Shaping a minibinder against Triafestin-1

A phenylalanine on one strand of Triafestin-1, a protein from the blood-feeding bug Triatoma infestans, gave this binding site its character. Together with neighbouring aromatic rings it formed an oily patch, against which an 88-residue, three-helix minibinder rested its second and third helices.

The target sequence: DYPSIPKCTHPPAMANFNQKKFLEGKWYVTKAKHGSNSTVCREYRAKTKGNDQILVGDGYYSFNGGTFYFTVRCKRLPNKEVQKPLQFTCTQKSPDDPSKMFKFQLEVTILDTDYANYAVMYRCVQFPEELGSHFEDNTLLLHRKLDQLVDENLIERKLKLSLPSFKSRDDVVEGCRELPSKKKKTKP

The starting binder: SSSDDEDDARLRELIIRAREAAIELAKQGKLPLFDAEFILGFIILLADARKRGGDYSDFLAFIADQDPEVSKQLQILYNAFQEEAAKQ

Predicted structure:
């Protein structure tokens, strides 16, 4: 399912959301509504650098004993709003050639999180006019660690979701490939 | 040099056109497993391969390594790129 939507839906954020606690460390996508192999194999890494909050999302990669990467680097300046979506400007580019750089906007709304184990994230991307002025969205279940148990029944009741209907990382036949722990590498 | 700048502009235009074609295919229901972020990224990497002489063997191996439905849709995306590249 790849719906083109006219605009982000702006679901309500969790109460008392703490941006700094969410935007640190690593999150693995484990389930996705409007998801594909690329969606559920995605990893997000977040950190603060100077005044900027950084969220890096990685694309689907690896084959035949080799890998290739395409990385989306998203950045925002922290501000004071608590209940608004987190707004990022994202860049997707060839690592070796900045002339192949494209920018788009990302809205993130955290619907629920305990910060240490799981999060439920609404993701909405807006592509600019040069790329067709196109929106796409997902609802993602994120884990801090792939092997930890998360109380999915509680999440379903709390958020009124049907997690069994989401695309699962466990359903990817070839298995997801994890990013290297250090430098990214780009191969043709 | 201005020659390199023209090549880069042509490659950027190819990426934009190939992505437009792929989004049209997605609207037709032919690429339901991929989000637009992945589609853009895959096309950027295909454009890298074209700039380096058009050895696509790694991409074709990647496509073949997927389960059948994913492989089918990646082939559609690859073909859309190659069709736009042939128009240049």
């Amino acid at each position: 399912d790849y719906p083109s939507i006219p605009k982000c839906t702006h679901p309500p954020a969790m109460a008392n959301f703490n941006q700094k606690k969410f935007l640190e460390g690593k999150w693995y996508v484990t389930k996705a509504k409007h998801g594909s192999n690329s969606t559920v194999c995605r990893e997000y890494r977040a950190k603060t650098k100077g005044n900027d909050q950084i969220l890096v999302g990685d694309g689907y990669y690896s084959f035949n004993g080799g890998t290739f990467y395409f990385t989306v680097r998203c950045k925002r300046l922290p501000n004071k709003e608590v209940q608004k979506p987190l707004q990022f400007t994202c860049t997707q580019k060839s690592p070796d050639d900045p002339s192949k750089m494209f920018k788009f906007q990302l809205e993130v709304t955290i619907l629920d999180t305990d910060y240490a184990n799981y999060a439920v994230m609404y993701r909405c991307v807006q592509f600019p006019e040069e790329l067709g002025s196109h929106f796409e969205d997902n609802t993602l279940l994120l884990h801090r660690k792939l092997d930890q148990l998360v109380d999915e029944n509680l999440i379903e009741r709390k958020l009124k979701l049907s997690l069994p209907s989401f695309k699962s990382r466990d359903d990817v036949v070839e298995g997801c490939r994890e990013l290297p722990s250090k430098k990214k590498k780009t191969k043709p | 040099s201005s020659s390199d700048d023209e090549d880069d502009a042509r490659l950027r235009e190819l990426i934009i056109r190939a992505r437009e074609a792929a989004i049209e295919l997605a609207k037709q229901g032919k690429l339901p497993l991929f989000d637009a972020e992945f589609i853009l990224g895959f096309i950027i990497l295909l454009a890298d391969a074209r700039k380096r002489g058009g050895d696509y063997s790694d991409f074709l191996a990647f496509i073949a390594d997927q389960d059948p439905e994913v492989s089918k849709q990646l082939q559609i995306l690859y073909n859309a790129f190659q069709e736009e590249a042939a128009k240049q």

That phenylalanine was the target's Phe68, flanked by Phe63 and Phe70. The binder's first helix lay along another set of target rings, Phe102 and Phe127, and charged residues were scattered around both patches. All structures and effects on binding described here were predicted by computation, and none was measured. Each mutant was made from and compared with the working design, meaning the best variant up to that point.

1. Changing the binder's Glu20 to Lys and Asp65 to Ser left predicted affinity about the same. On the first helix, Lys20 settled against the target's Glu130, which the glutamate had only grazed, and on the third, Ser65 formed backbone hydrogen bonding with the target's Asn64. Other contacts slipped, including that of binder Arg19 with target Leu131, so gains and losses may have cancelled. The starting binder remained the working design.

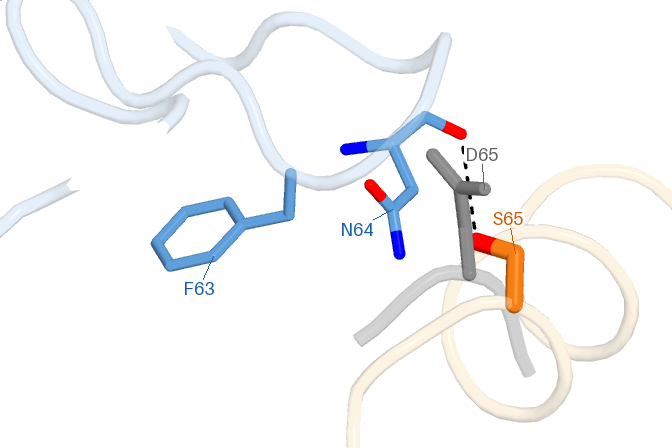
Asp65 to Ser beside target Phe63 and Asn64, with the old binder laid onto the new pose, the old side chain gray, the new one orange and target residues blue. Throughout, dashed lines are the polar contacts of just the one model drawn; the text follows the consensus of the predictions, so the two can differ.

2. Arg12 to Lys, in the first helix, probably weakened the modelled interaction. Both side chains lay against the target's Phe102 and formed a salt bridge with its Glu130, but only arginine hydrogen-bonded to the backbone of its Met101. Arginine's broad guanidinium group can serve several partners at once, which may be why keeping the charge seemed insufficient. Arg12 stayed.

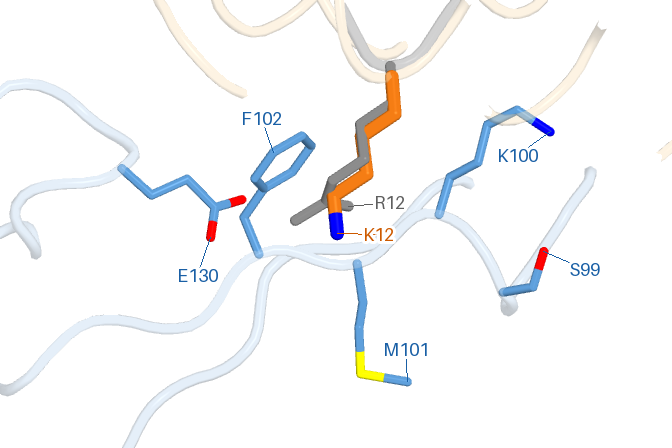
Arg12 to Lys, with target Met101, Phe102 and Glu130.

3. With Lys51 to His and Phe62 to Met, the mutant ranked about level with the working design. His51, on the second helix, gave up a salt bridge to the target's Asp97 but eased a like-charge encounter with its Lys100. Met62, on the third, stayed on target Phe68 while trading Phe63 for Gly66, Thr67 and Pro188. Neither change was kept.

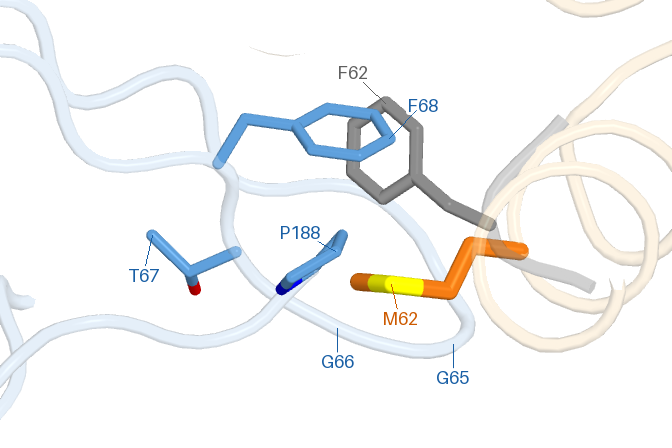
Phe62 to Met near target Gly66, Thr67, Phe68 and Pro188, with the old binder laid onto the new pose.

4. Glu20 to Lys together with Leu45 to Gln was predicted to boost binding greatly. On the second helix, Leu45 had made purely nonpolar contact with the target's Phe68 and Phe70. Glutamine still lay against Phe68, reached the target's Pro95 and hydrogen-bonded to the backbone of its Tyr69, suggesting that an amide suited a spot where backbone was accessible between rings. Lys20 rested on target Glu130 and Gly132, replacing a negative charge with a positive one beside an acid. Neither change was tested alone, so the credit belonged to the pair, and both entered the working design.

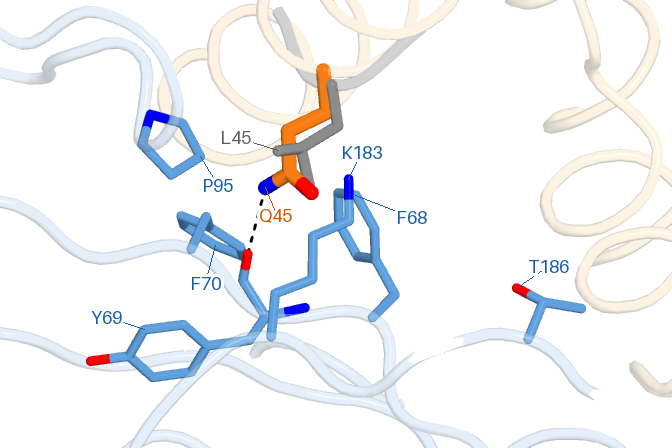
Leu45 to Gln, with target Phe68, Tyr69, Phe70 and Pro95.

5. When Phe34 was changed to Leu, in the loop before the second helix, predicted affinity rose. The contacts did not explain why. Both side chains merely brushed the target near Tyr2 and Tyr61, and the binder's Asp35 even lost a salt bridge to target Arg123. Leu34 was carried forward.

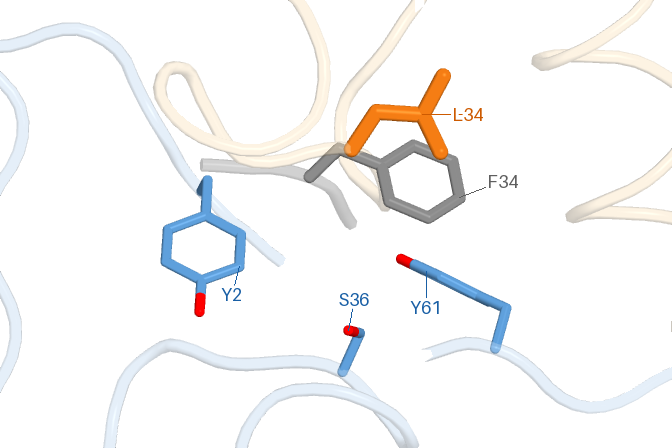
Phe34 to Leu, with target Tyr2, Ser36 and Tyr61.

6. Asp58 to Phe and Asp65 to Ser, both on the third helix, made the modelled interaction slightly stronger. Asp58 had touched the target's terminal Pro188, whereas the new ring nestled against its Phe63, Thr67 and Phe68, a plausible match of aromatic surfaces. Ser65 kept contact with target Phe63 but lost the aspartate's hydrogen bond to the backbone of Asn64. The small gain could not be assigned to either change alone, and both joined the working design.

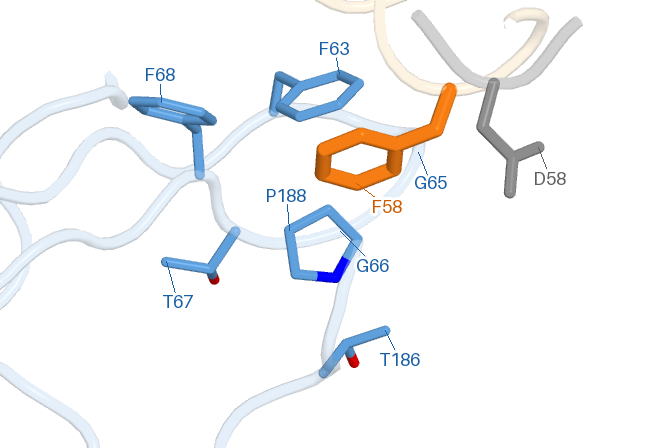
Asp58 to Phe, with target Phe63, Thr67, Phe68 and Pro188.

7. Pro32 to Met, in the loop after the first helix, made no appreciable difference to predicted affinity. Proline had made backbone-to-backbone hydrogen bonds with the target's Asp1 and Tyr2. Methionine retained the bond to Tyr2 and leaned on target Asp1 and Pro3, perhaps a fair exchange. The working design kept its proline.

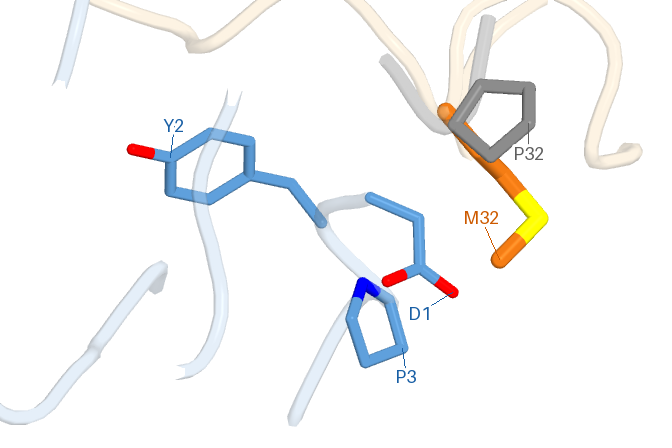
Pro32 to Met, with target Asp1, Tyr2 and Pro3.

8. The first-helix pair Arg19 to Tyr and Lys20 to Asn ranked worse. Tyr19 preserved the arginine's contacts with target Phe127 and Leu131 and added a hydrogen bond to His134, while Asn20 bonded to the target backbone at Glu130 and Gly132. Those additions did not account for the decline. Removing positive charge near the acidic Glu130 may have cost more, as may the loss of binder Leu11's contact with target Lys100. Both changes were dropped.

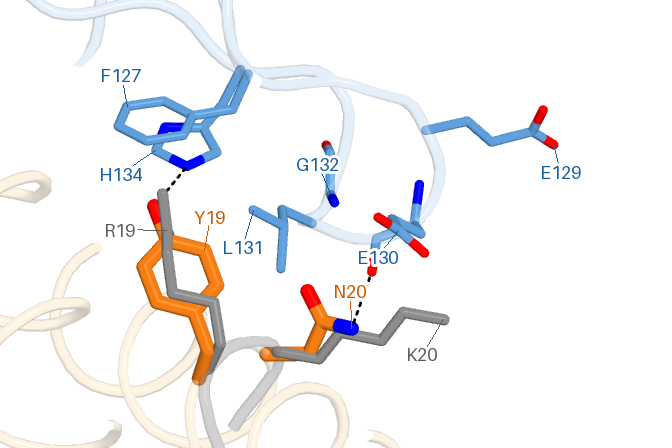
Arg19 to Tyr and Lys20 to Asn, with target Phe127, Glu130, Leu131, Gly132 and His134.

9. After Pro32 to Glu, the modelled interaction was about as strong as before. The backbone bond to the target's Tyr2 survived, and the glutamate lay against both that residue and the like-charged Asp1. A salt bridge gained between binder Asp48 and target Lys100 may have offset any repulsion. The change was not adopted.

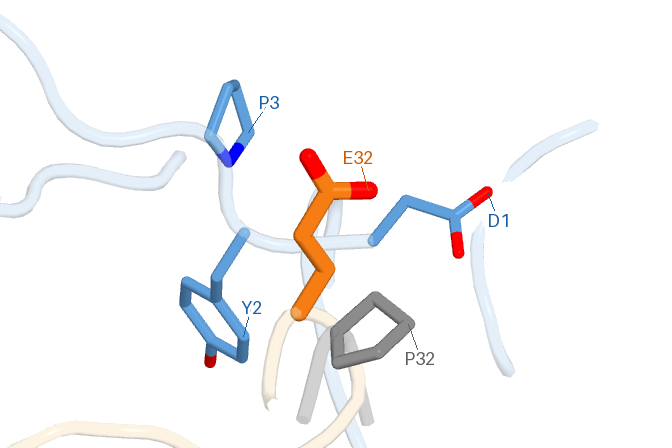
Pro32 to Glu, with target Asp1, Tyr2 and Pro3.

10. Phe58 to Pro was predicted to diminish binding. Where the ring had covered the target's Phe63, Thr67 and Phe68, proline hardly reached the surface, and the binder's Phe59 and Phe62 also came away from Phe68. Proline lacks the backbone NH that a helix uses for hydrogen bonding, so the damage may have reflected a disturbed third helix as well as the missing ring. Phe58 was retained.

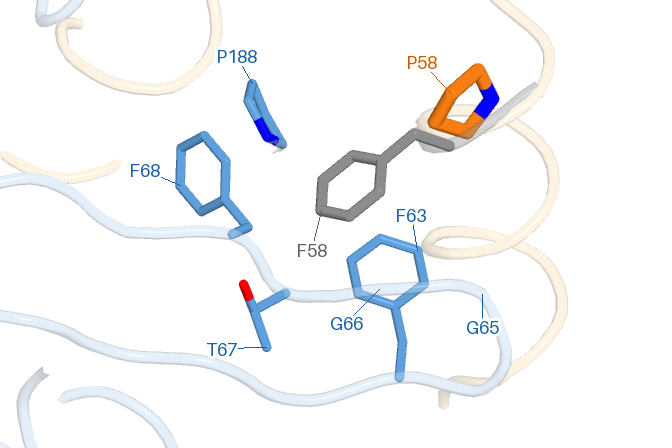
Phe58 to Pro, with target Phe63, Thr67, Phe68 and Pro188.

11. With Glu37 to Ser, near the start of the second helix, predicted affinity fell steeply. The mutant could not be placed on the target with confidence. Glutamate had formed salt bridges with the target's Arg42 and Arg123 while fitting against its Val72, Phe104 and Val125. Short, neutral serine presumably could neither fill that space nor balance those charges, and it was discarded.

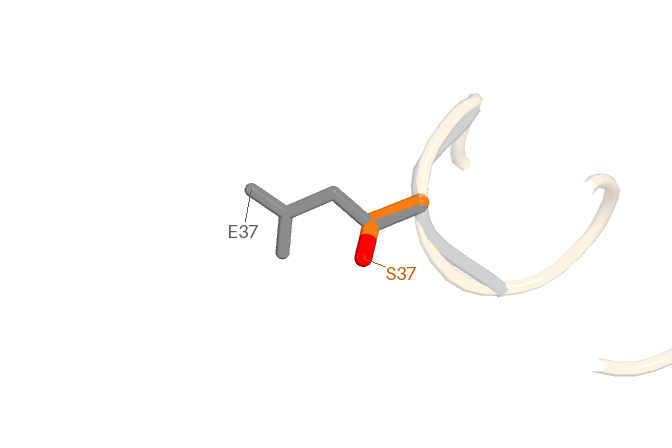
Glu37 to Ser, with the old binder laid onto the new pose.

12. Pro32 to Ser ranked far worse and was set aside. No reliable bound arrangement emerged, so the fate of the backbone bonds to target Asp1 and Tyr2 was unknown. Loss of proline's rigidity was not a sufficient explanation, because methionine and glutamate had both been tolerated here. The result remained unexplained.

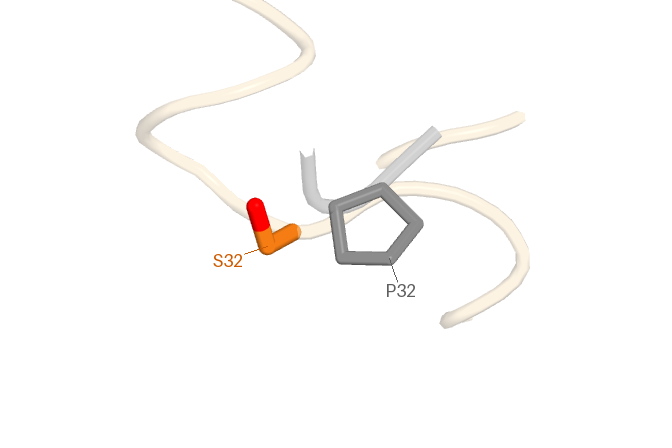
Pro32 to Ser, with the old binder laid onto the new pose.

13. Combining Leu11 to Asp with Arg12 to Lys, on the first helix, left the ranking essentially unchanged. Asp11 stayed against the target's Lys100, as leucine had, and added a salt bridge to it. Lys12 again lacked the hydrogen bond to the backbone of target Met101. The new charge pair may have made up for the probable cost seen in the second mutant, but neither change was carried forward.

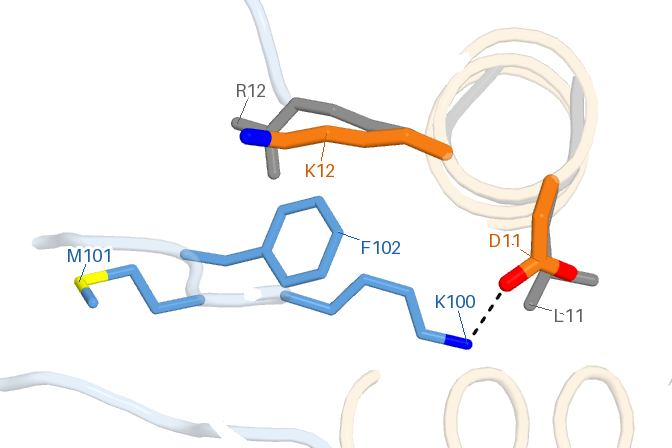
Leu11 to Asp and Arg12 to Lys, with target Lys100, Met101 and Phe102.

14. When Gly41 was changed to Gln, in the second helix, predicted affinity held roughly steady. Glycine had scarcely met the target, while glutamine reached its Phe68 and Phe70 and hydrogen-bonded to Gln92 and the backbone of Lys93. Filling the gap apparently had a price elsewhere, as binder Leu11, Lys20 and Leu33 lost their respective contacts with target Lys100, Glu130 and Ser36. Gly41 stayed.

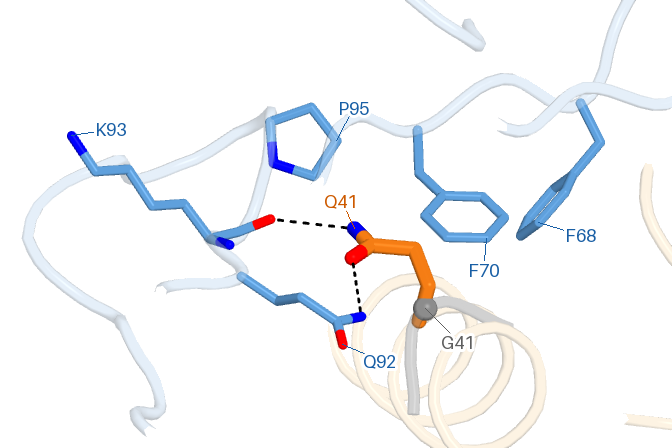
Gly41 to Gln, with target Phe68, Phe70, Gln92 and Lys93.

15. Glu37 to Met with Asp67 to Ile made the modelled interaction far weaker, and the pair was rejected. There was no trustworthy complex to inspect. Methionine could not replace the salt bridges to the target's arginines, nor could an isoleucine side chain stand in for the polar loop residue that had hydrogen-bonded to target Asn37. The result fitted a need for negative charge at binder position 37, as serine had suggested, although the second change may have contributed.

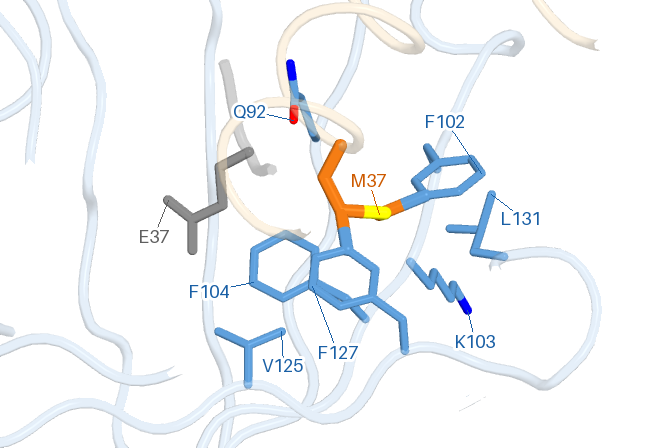
Glu37 to Met, with target Gln92, Phe102, Phe104, Val125 and Phe127.

The best design overall was the sixth mutant, which carried Glu20 to Lys, Phe34 to Leu, Leu45 to Gln, Asp58 to Phe and Asp65 to Ser. It ranked far better than the starting binder, and its interface was predicted with confidence.

Its sequence: SSSDDEDDARLRELIIRARKAAIELAKQGKLPLLDAEFILGFIIQLADARKRGGDYSFFLAFIASQDPEVSKQLQILYNAFQEEAAKQ

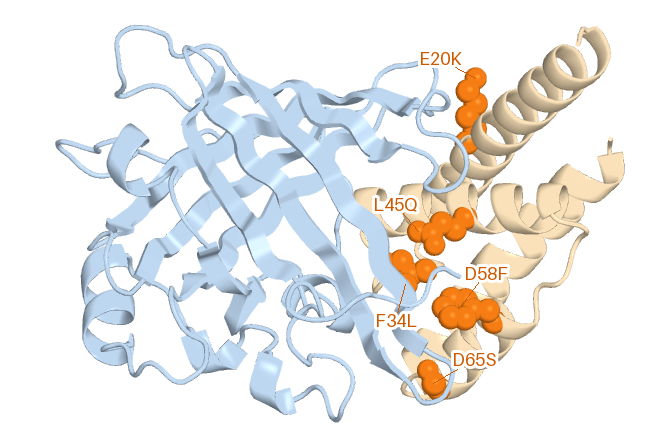
The whole final complex, with the target pale blue, the binder pale orange and the side chains that differ from the start as orange spheres.

Taken together, the predictions favored a binder with glutamate at position 37, facing the target's Arg42 and Arg123, and aromatic side chains around the target's Phe68, supplied here by binder positions 38, 42, 58, 59 and 62. They strongly favored the combination of glutamine at 45, within reach of the target backbone, and lysine at 20, beside target Glu130. Leucine was preferred to phenylalanine at binder position 34, and arginine probably to lysine at 12, where the first helix crossed target Phe102.

The predictions argued against neutral replacements for the binder's Glu37, proline at 58, serine at 32, and exchanging the positive pair at 19 and 20 for tyrosine and asparagine. Extra hydrogen bonds were no guarantee of a higher predicted affinity, so each local gain had to be weighed against what the rest of the interface gave up.